# Designing a minibinder against a bacterial COQ10 START domain protein

The binder covers a largely nonpolar surface, made of an isoleucine-rich helix and neighbouring loops, with several charged residues nearby. This surface belongs to the target, a bacterial coenzyme Q-binding protein COQ10 START domain-containing protein.

Target sequence: MAEVSQVIEIKATPAECYEVITDFKNYPEFLKESKEAVIEKKSGNTWIVRFTTEVIKKFSYTLKMTGKAPKTLDWELVKGDMMKSNNGSWTLEALDKNLTKATYTIDIKLGLFVPGPISKIIVGSNLPAMMSAFKKRIEGKKGKN

The binder has 63 residues and meets the target with two helices and an N-terminal loop.

Starting design: DIFNLKSKEEAYELLASVEDFEQEIEEEEKENPDDEEIQKELSFNRALIRYAKRILEDYLKNQ

Here is the predicted structure of the unmutated complex.
């Protein structure tokens, strides 16, 4: 398994970050590779979400998301094409009144024969752009109201 | 920037690993020619290989 992690600072409160991070259906609006995100079930702070993503090929997978607002969102794989596991988290820690330390961690296994280092290269190369997109979305929504 | 690469040598080692995996995929394809599920997985793995090579080659080009 190949775990990757990145930390960014976002000029917003943890709650403002959490609101965007859990707004799954709108991920295609700002995440380049996200083509669709459908909430199939919601129960309290738990969601079953089907994501459709396209980097080279389009594929879909379903995650069980569990939130502890406004501090954490964790997930695990329910099912997916060509994906054997997907475990990850967001952790949101207030550093100051309008500054959050956001830590993203992901560990994906892409199929039975894919070596961990290859999975890590693919995931790690896309992570900085994704994190930047979340940061811009969160900080941008804060200013629009 | 690939977030964990520290040198050209590491990138070359990863390319070699990607090429080894590619050869394994070719062998698995020959061993299971009529298994639709295996062939679908191998096709996906080839796309991953192509993308991983592109990432590593881009890194090396920009060093």
């Amino acid at each position: 398994m190949a775990e990757v992690s990145q930390v960014i600072e976002i000029k917003a409160t943890p709650a403002e970050c959490y609101e965007v991070i859990t707004d799954f259906k709108n991920y295609p609006e700002f995440l380049k590779e996200s083509k669709e995100a459908v909430i199939e079930k919601k129960s309290g702070n738990t969601w079953i979400v089907r994501f459709t993503t396209e980097v080279i090929k389009k594929f879909s997978y379903t995650l069980k998301m569990t939130g502890k607002a406004p501090k954490t969102l964790d997930w695990e794989l329910v099912k997916g094409d060509m994906m054997k596991s997907n475990n990850g988290s967001w952790t949101l820690e207030a550093l100051d009144k309008n500054l959050t330390k956001a830590t993203y961690t992901i560990d994906i296994k892409l199929g039975l024969f894919v070596p961990g280092p290859i999975s890590k290269i693919i995931v790690g190369s896309n992570l900085p752009a994704m994190m930047s997109a979340f940061k811009k979305r969160i900080e941008g929504k804060k200013g629009k109201n | 920037d690939i977030f964990n690469l520290k040198s050209k040598e590491e990138a070359y080692e990863l390319l070699a690993s990607v090429e080894d995996f590619e050869q394994e995929i070719e062998e698995e394809e020959k061993e299971n020619p009529d298994d639709e599920e295996i062939q679908k997985e191998l096709s996906f793995n080839r796309a991953l290989i192509r993308y991983a090579k592109r990432i590593l080659e881009d890194y090396l080009k920009n060093q």

All structures and outcomes here are computed, and none has been checked by experiment. Each round makes substitutions in the current lead, initially the starting design, and they are carried forward only if predicted binding improves.

1. In the binder's loop, Phe3 rests against target Val4 and Gly124. What follows from changing phenylalanine 3 to tyrosine? Predicted binding is essentially unchanged. Tyrosine keeps both partners, which suggests that the shared ring does the packing and the hydroxyl adds little.

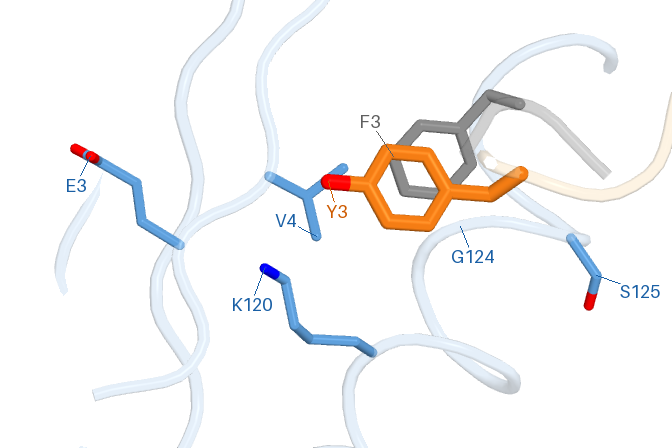
Phenylalanine 3 to tyrosine near target Val4 and Gly124, with the old side chain gray, the new one orange and target residues blue. Throughout, dashed lines are the polar contacts of just the one model drawn; some don't hold up in repeat predictions, and the text doesn't count them.

2. On the binder's second helix, Ser43 hydrogen-bonds to target Lys57, while Tyr51 contacts target Val55, Ile56 and Ile122 and hydrogen-bonds to Asn126. What happens on changing serine 43 to alanine and tyrosine 51 to phenylalanine? Predicted binding stays about level. Both hydrogen bonds disappear, but the ring keeps its nonpolar partners, so the two hydroxyls appear dispensable.

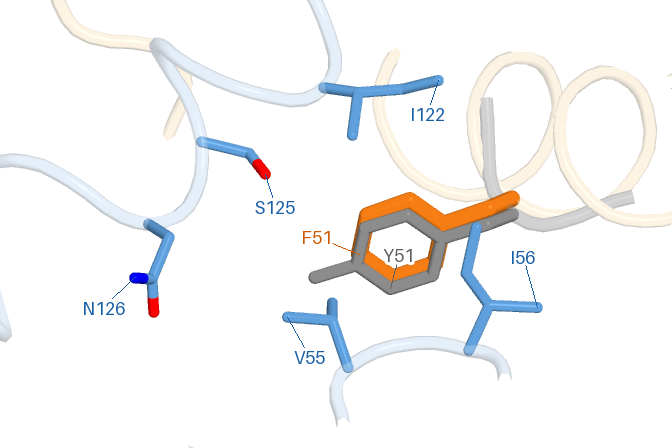
Tyrosine 51 to phenylalanine, with target Val55, Ile56, Ile122 and Asn126.

3. Binder Ala47, on the second helix, only grazes target Ile56 and Lys57. Does changing alanine 47 to glycine matter? The prediction shows no real change in binding. Glycine still brushes target Ile56, and the missing methyl group probably contributes little.

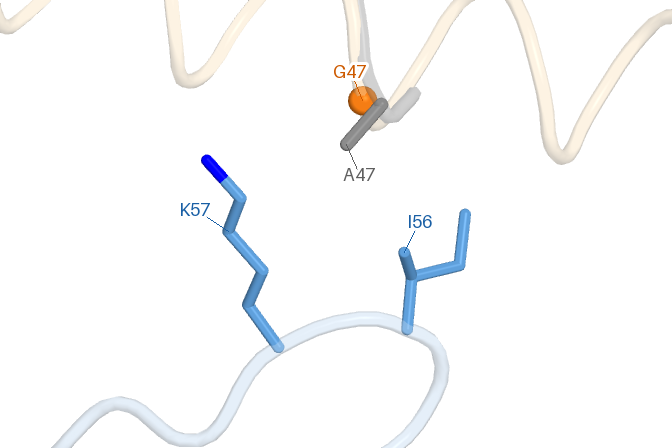
Alanine 47 to glycine beside target Ile56 and Lys57.

4. How does serine 43 to alanine fare alone, given the serine's hydrogen bond to target Lys57? Predicted binding is unchanged. Alanine makes no lasting target contact. The bond may be worth little because water can satisfy both partners instead.

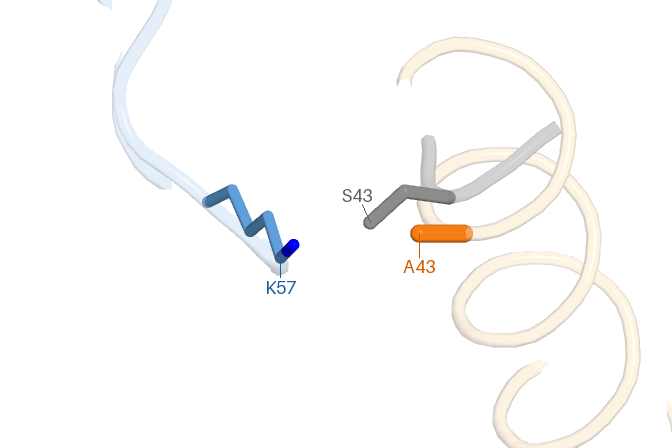
Serine 43 to alanine beside target Lys57.

5. Binder Asn45, on the second helix, lightly touches target Phe113 and Val114. What comes of changing asparagine 45 to lysine? The substitution leaves predicted binding much as it is. Lysine lies against target Leu112, but binder Glu41 loses its hydrogen bond to that residue's backbone. These and other shifts plausibly cancel out.

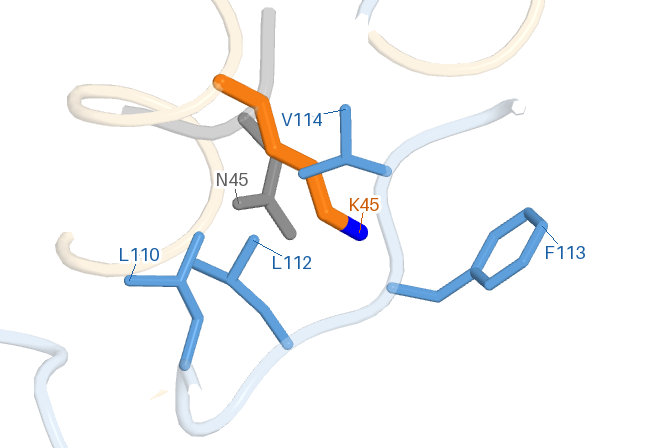
Asparagine 45 to lysine, with target Leu110, Leu112, Phe113 and Val114.

6. Binder Glu24, on the first helix, has no consistent contact with the target. What does reversing its charge, glutamate 24 to lysine, do? It is predicted to strengthen binding, and this design becomes the current lead. The lysine also makes no lasting contact, although a salt bridge appears between binder Lys40 and target Asp81. An indirect electrostatic effect is possible, but the contacts do not establish a cause.

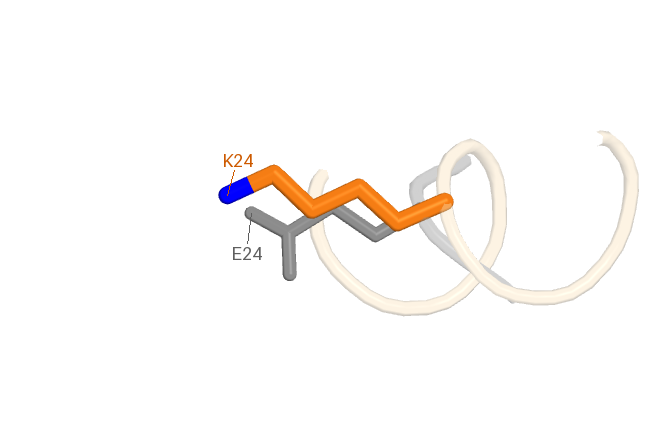
Glutamate 24 to lysine, with no target residue close enough to draw.

7. On the binder's first helix, Phe21 sits against target Phe113, Val114, Pro115 and Ile118, while on its second, Ala52 just reaches target Ile118. What results from phenylalanine 21 to tryptophan together with alanine 52 to tyrosine? Predicted binding is reduced. Tryptophan keeps the same partners and tyrosine meets target Ile118 and Ile122, but the binder shifts, and its Phe3 leaves target Val4 and Gly124. The added bulk may disturb the fit, though neither substitution can be blamed alone.

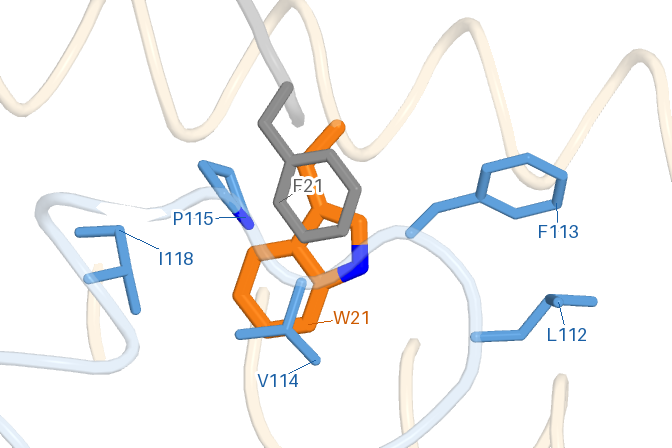
Phenylalanine 21 to tryptophan, with target Phe113, Val114, Pro115 and Ile118.

8. Binder Glu29, on the first helix, has no regular target partner. Does glutamate 29 to glutamine have any effect? It is predicted to weaken binding. Glutamine finds no partner either, while binder Lys40 loses its salt bridge and binder Ala47 loses contact with target Lys57. These indirect changes do not clearly explain the result.

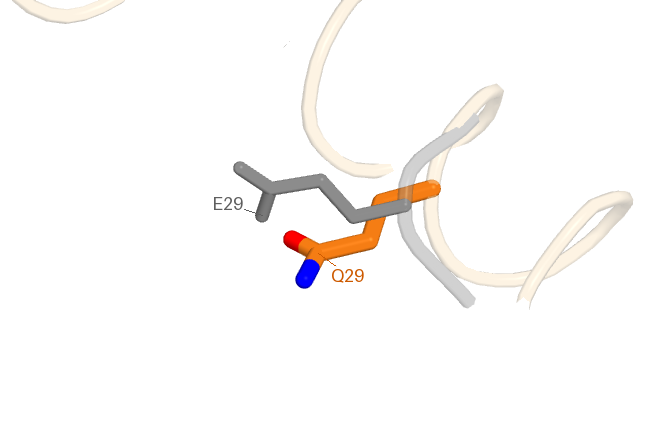
Glutamate 29 to glutamine, with no target residue within drawing range.

9. Binder Ser17, also on the first helix, makes no sustained target contact. What happens with serine 17 to leucine? Predicted binding is greatly improved, and the substitution joins Lys24 in the current lead. Leucine reaches target Pro117, and binder Ala52 and Ile55 both gain contact with target Ile122. A longer, nonpolar side chain probably covers the proline ring and helps seat the binder, and leucine's preference for helices may contribute.

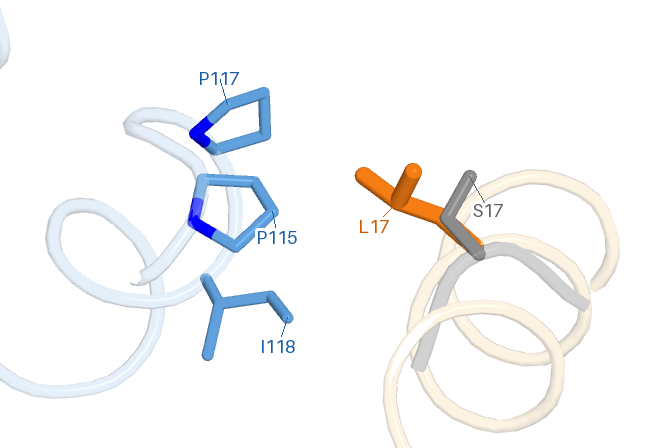
Serine 17 to leucine, with target Pro115, Pro117 and Ile118.

10. About a turn away, binder Leu14 leans on target Ile121. How does the design respond to leucine 14 to tyrosine? Predicted binding is reduced. Tyrosine touches both Pro117 and Ile121 of the target, but binder Ala52 parts from target Ile122. The large ring may gain its contact at the expense of the fit nearby.

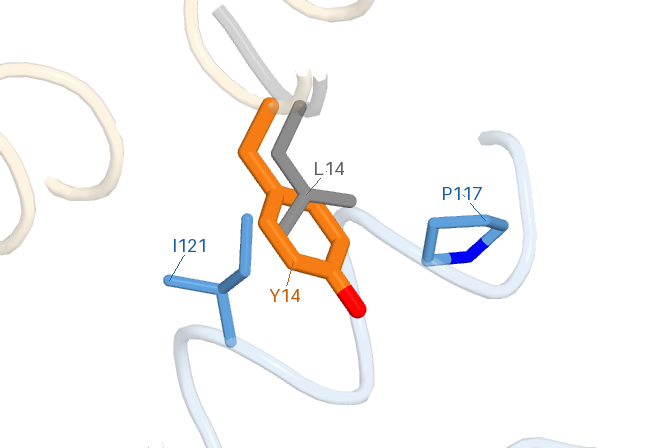
Leucine 14 to tyrosine beside target Pro117 and Ile121.

11. Binder Asn4, in the loop, lacks a stable target contact, whereas binder Tyr51 meets target Val55, Ile56, Ile122 and Asn126. What follows from asparagine 4 to glutamate plus tyrosine 51 to methionine? Binding is predicted to stay about the same. Glutamate gains no partner, and methionine keeps the nonpolar contacts without the hydrogen bond to target Asn126. A long nonpolar chain can apparently stand in for the ring.

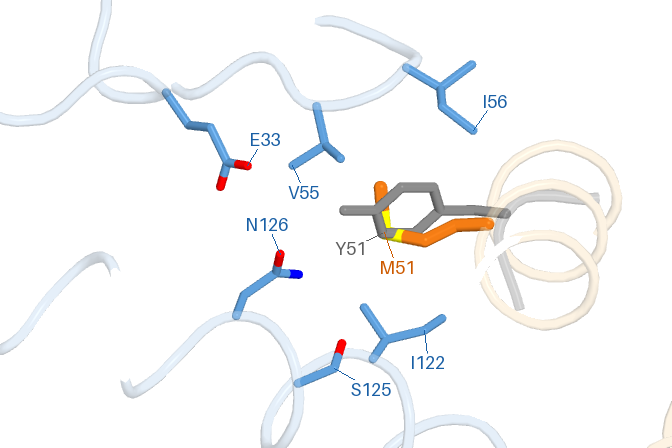
Tyrosine 51 to methionine, with target Val55, Ile56, Ile122 and Asn126.

12. On the binder's second helix, Lys40 pairs with target Asp81 and touches Met82, while Phe44 nestles among target Phe59, Met82, Leu110 and Gly111. What about lysine 40 to tryptophan with phenylalanine 44 to tyrosine? The pair is predicted to weaken binding sharply. Tryptophan holds neither of lysine's partners. Tyrosine keeps target Phe59 and Met82 but trades Leu110 and Gly111 for Lys57. Lost packing is a likely cause, and a hydroxyl may suit this nonpolar patch poorly, but the two effects cannot be separated.

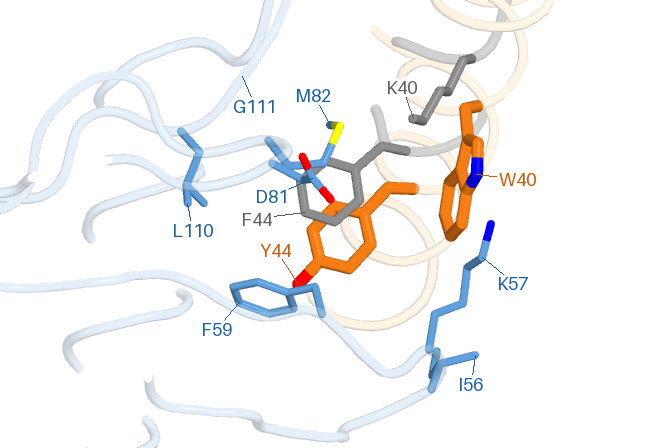
Lysine 40 to tryptophan and phenylalanine 44 to tyrosine, with target Lys57, Phe59, Asp81, Met82 and Leu110.

13. Binder Phe3 covers target Val4 and Gly124, and binder Leu48, on the second helix, contacts target Leu110, Val114 and Ile122. What is the effect of phenylalanine 3 to asparagine and leucine 48 to asparagine? Predicted binding is greatly reduced. Binder Asn3 only skims the target helix, and Asn48 retains just target Ile122. Polar amides are probably poor partners for these greasy surfaces, although the share due to each is unknown.

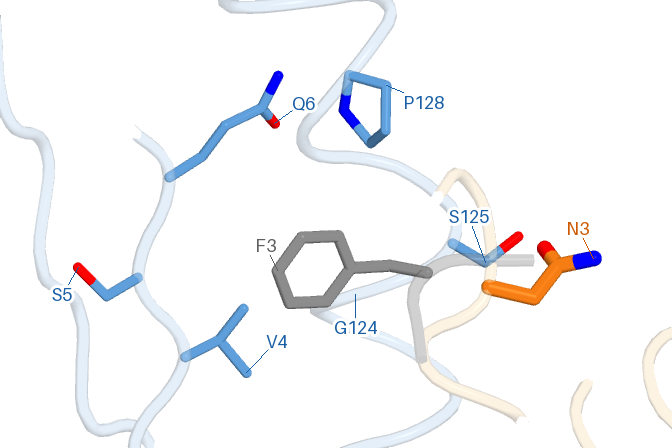
Phenylalanine 3 to asparagine, with target Val4, Gly124, Ser125 and Pro128.

14. Binder Asn62 lies at the end of the second helix, with no persistent target contact. Does asparagine 62 to alanine make a difference? Predicted binding is effectively unchanged. Alanine also stays off the target, as fits a position outside the interface, and a new contact between binder Phe3 and target Ser5 brings no evident benefit.

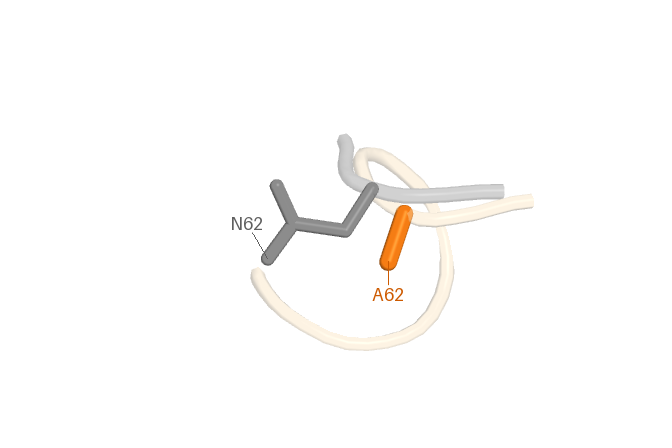
Asparagine 62 to alanine, with no target residue near enough to show.

15. Binder Ser43 still hydrogen-bonds to target Lys57. What does serine 43 to phenylalanine do? This substitution is predicted to weaken binding. The ring hardly reaches target Lys57, and binder Ala47 and Ala52 lose their contacts with target Lys57 and Ile122, respectively. Since alanine is tolerated here, bulk is a likelier cause than the missing hydrogen bond.

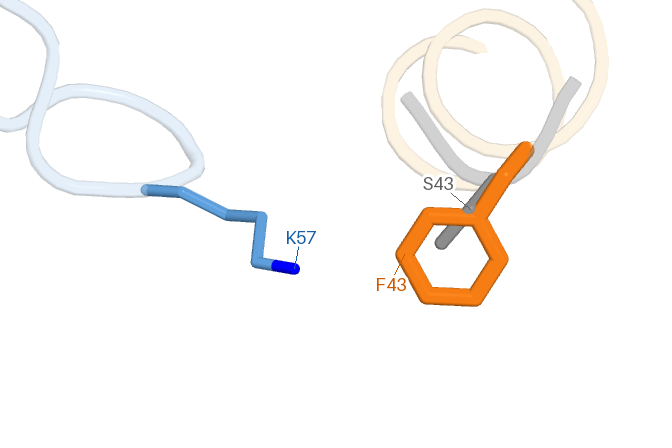
Serine 43 to phenylalanine beside target Lys57.

16. Binder Tyr51 engages target Val55, Ile56, Ile122 and Asn126, and farther along the second helix, binder Leu56 touches target Ile121. How do tyrosine 51 to valine and leucine 56 to asparagine fare together? Predicted binding falls steeply. Valine keeps only target Ile56 and Ile122, and asparagine has no lasting contact. Because phenylalanine and methionine manage without the hydrogen bond, lost nonpolar packing at either or both positions is the likelier explanation.

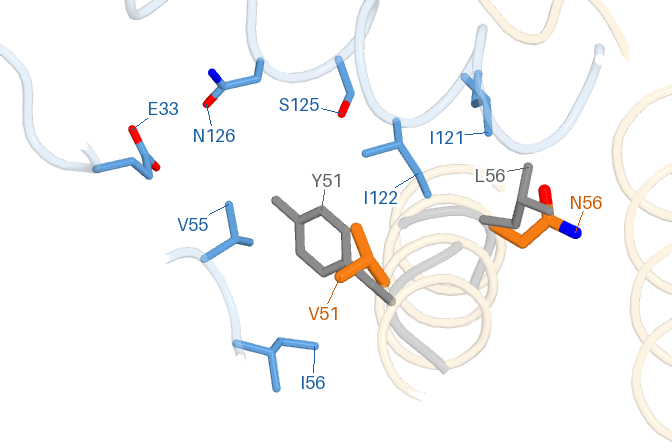
Tyrosine 51 to valine and leucine 56 to asparagine, with target Val55, Ile56, Ile121 and Ile122.

17. Binder Leu17 lies against target Pro117. What happens on changing leucine 17 to glycine? Binding is predicted to weaken greatly. The proline contact vanishes, and binder Ala52 and Ile55 separate from target Ile122, reversing the gains of round 9. This supports a packing role for leucine, though glycine may also loosen the helix.

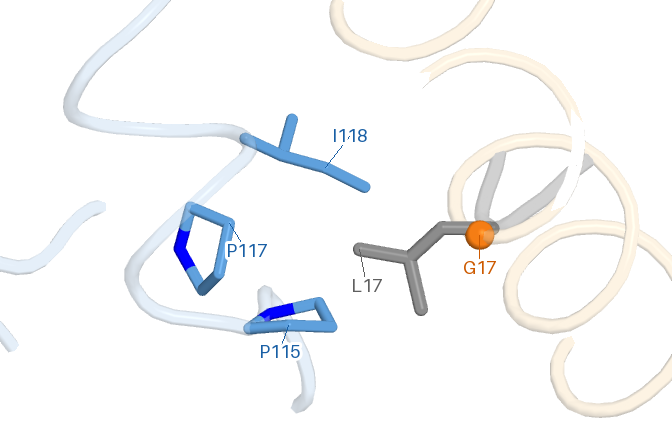
Leucine 17 to glycine, with target Pro115, Pro117 and Ile118.

18. Binder Lys40 forms a salt bridge with target Asp81 and rests on Met82. What comes of lysine 40 to glutamate? Predicted binding holds roughly steady. The bridge is lost, but glutamate still contacts target Met82, and binder Leu5 picks up target Ile121. Given that tryptophan loses the methionine contact in round 12, packing may matter more here than charge.

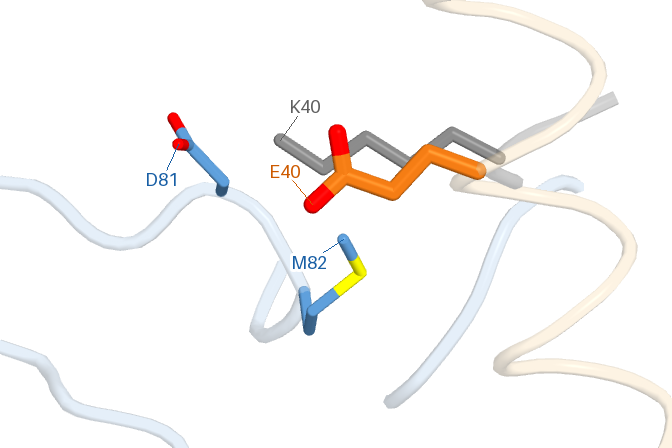
Lysine 40 to glutamate beside target Asp81 and Met82.

19. In the current lead, binder Leu14 touches target Ile121 and binder Ala47 touches target Lys57. What results from leucine 14 to isoleucine with alanine 47 to glycine? Predicted binding is improved, and both substitutions are kept. Isoleucine spans target Pro117 and Ile121, glycine just brushes target Ile56, and binder Glu41 gains contact with target Met82. Unlike tyrosine, isoleucine reaches the proline while binder Ala52 stays against target Ile122. The neutral result of round 3 hints that isoleucine drives the gain, but that comparison uses an earlier lead.

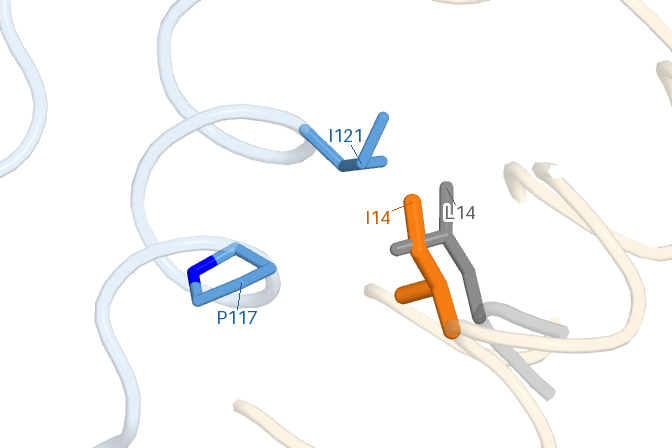
Leucine 14 to isoleucine beside target Pro117 and Ile121.

The best design overall comes from round 19 and combines leucine 14 to isoleucine, serine 17 to leucine, glutamate 24 to lysine and alanine 47 to glycine. Its predicted binding is greatly improved over the start, and its interface is modelled with confidence.

Final design: DIFNLKSKEEAYEILALVEDFEQKIEEEEKENPDDEEIQKELSFNRGLIRYAKRILEDYLKNQ

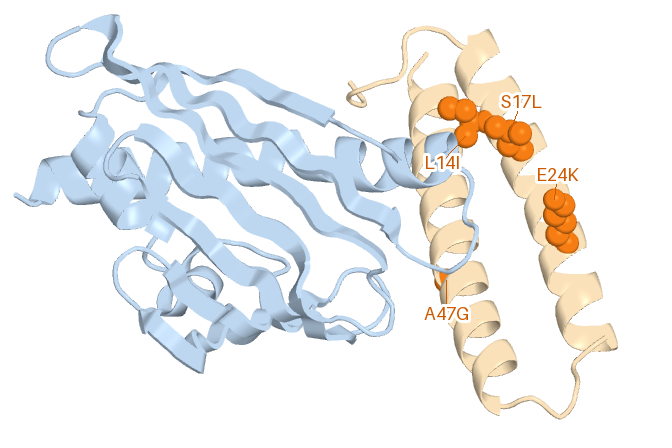
The final complex, with the target pale blue, the binder pale orange and the side chains that differ from the start as orange spheres.

The predictions favor a binder that covers target Pro117, Ile118, Ile121 and Ile122 with well-fitted nonpolar side chains. On the binder's first helix, leucine at 17 has the clearest support, joined by Ile14, Val18 and Phe21, whose ring also covers the target loop from Phe113 to Pro115. On its second helix, Phe44 and Leu48 meet the patch around target Leu110, while binder Ala52, Ile55 and Leu56 line the target helix. Binder position 51 accepts tyrosine, phenylalanine or methionine, all long enough to reach target Val55, and position 3 accepts phenylalanine or tyrosine.

Several polar contacts appear less important: the hydrogen bonds of binder Ser43 and Tyr51 and the salt bridge of binder Lys40 can each go with little predicted cost. Away from direct contact, the predictions prefer lysine at binder position 24 and glutamate at 29, for unclear reasons. They disfavor aromatic bulk at 14 and 43 and very small residues at 17. On the evidence of paired substitutions only, they also argue against enlarging 21 and 52, combining tryptophan at 40 with tyrosine at 44, placing asparagine at 3 and 48, and shortening 51 while making 56 polar.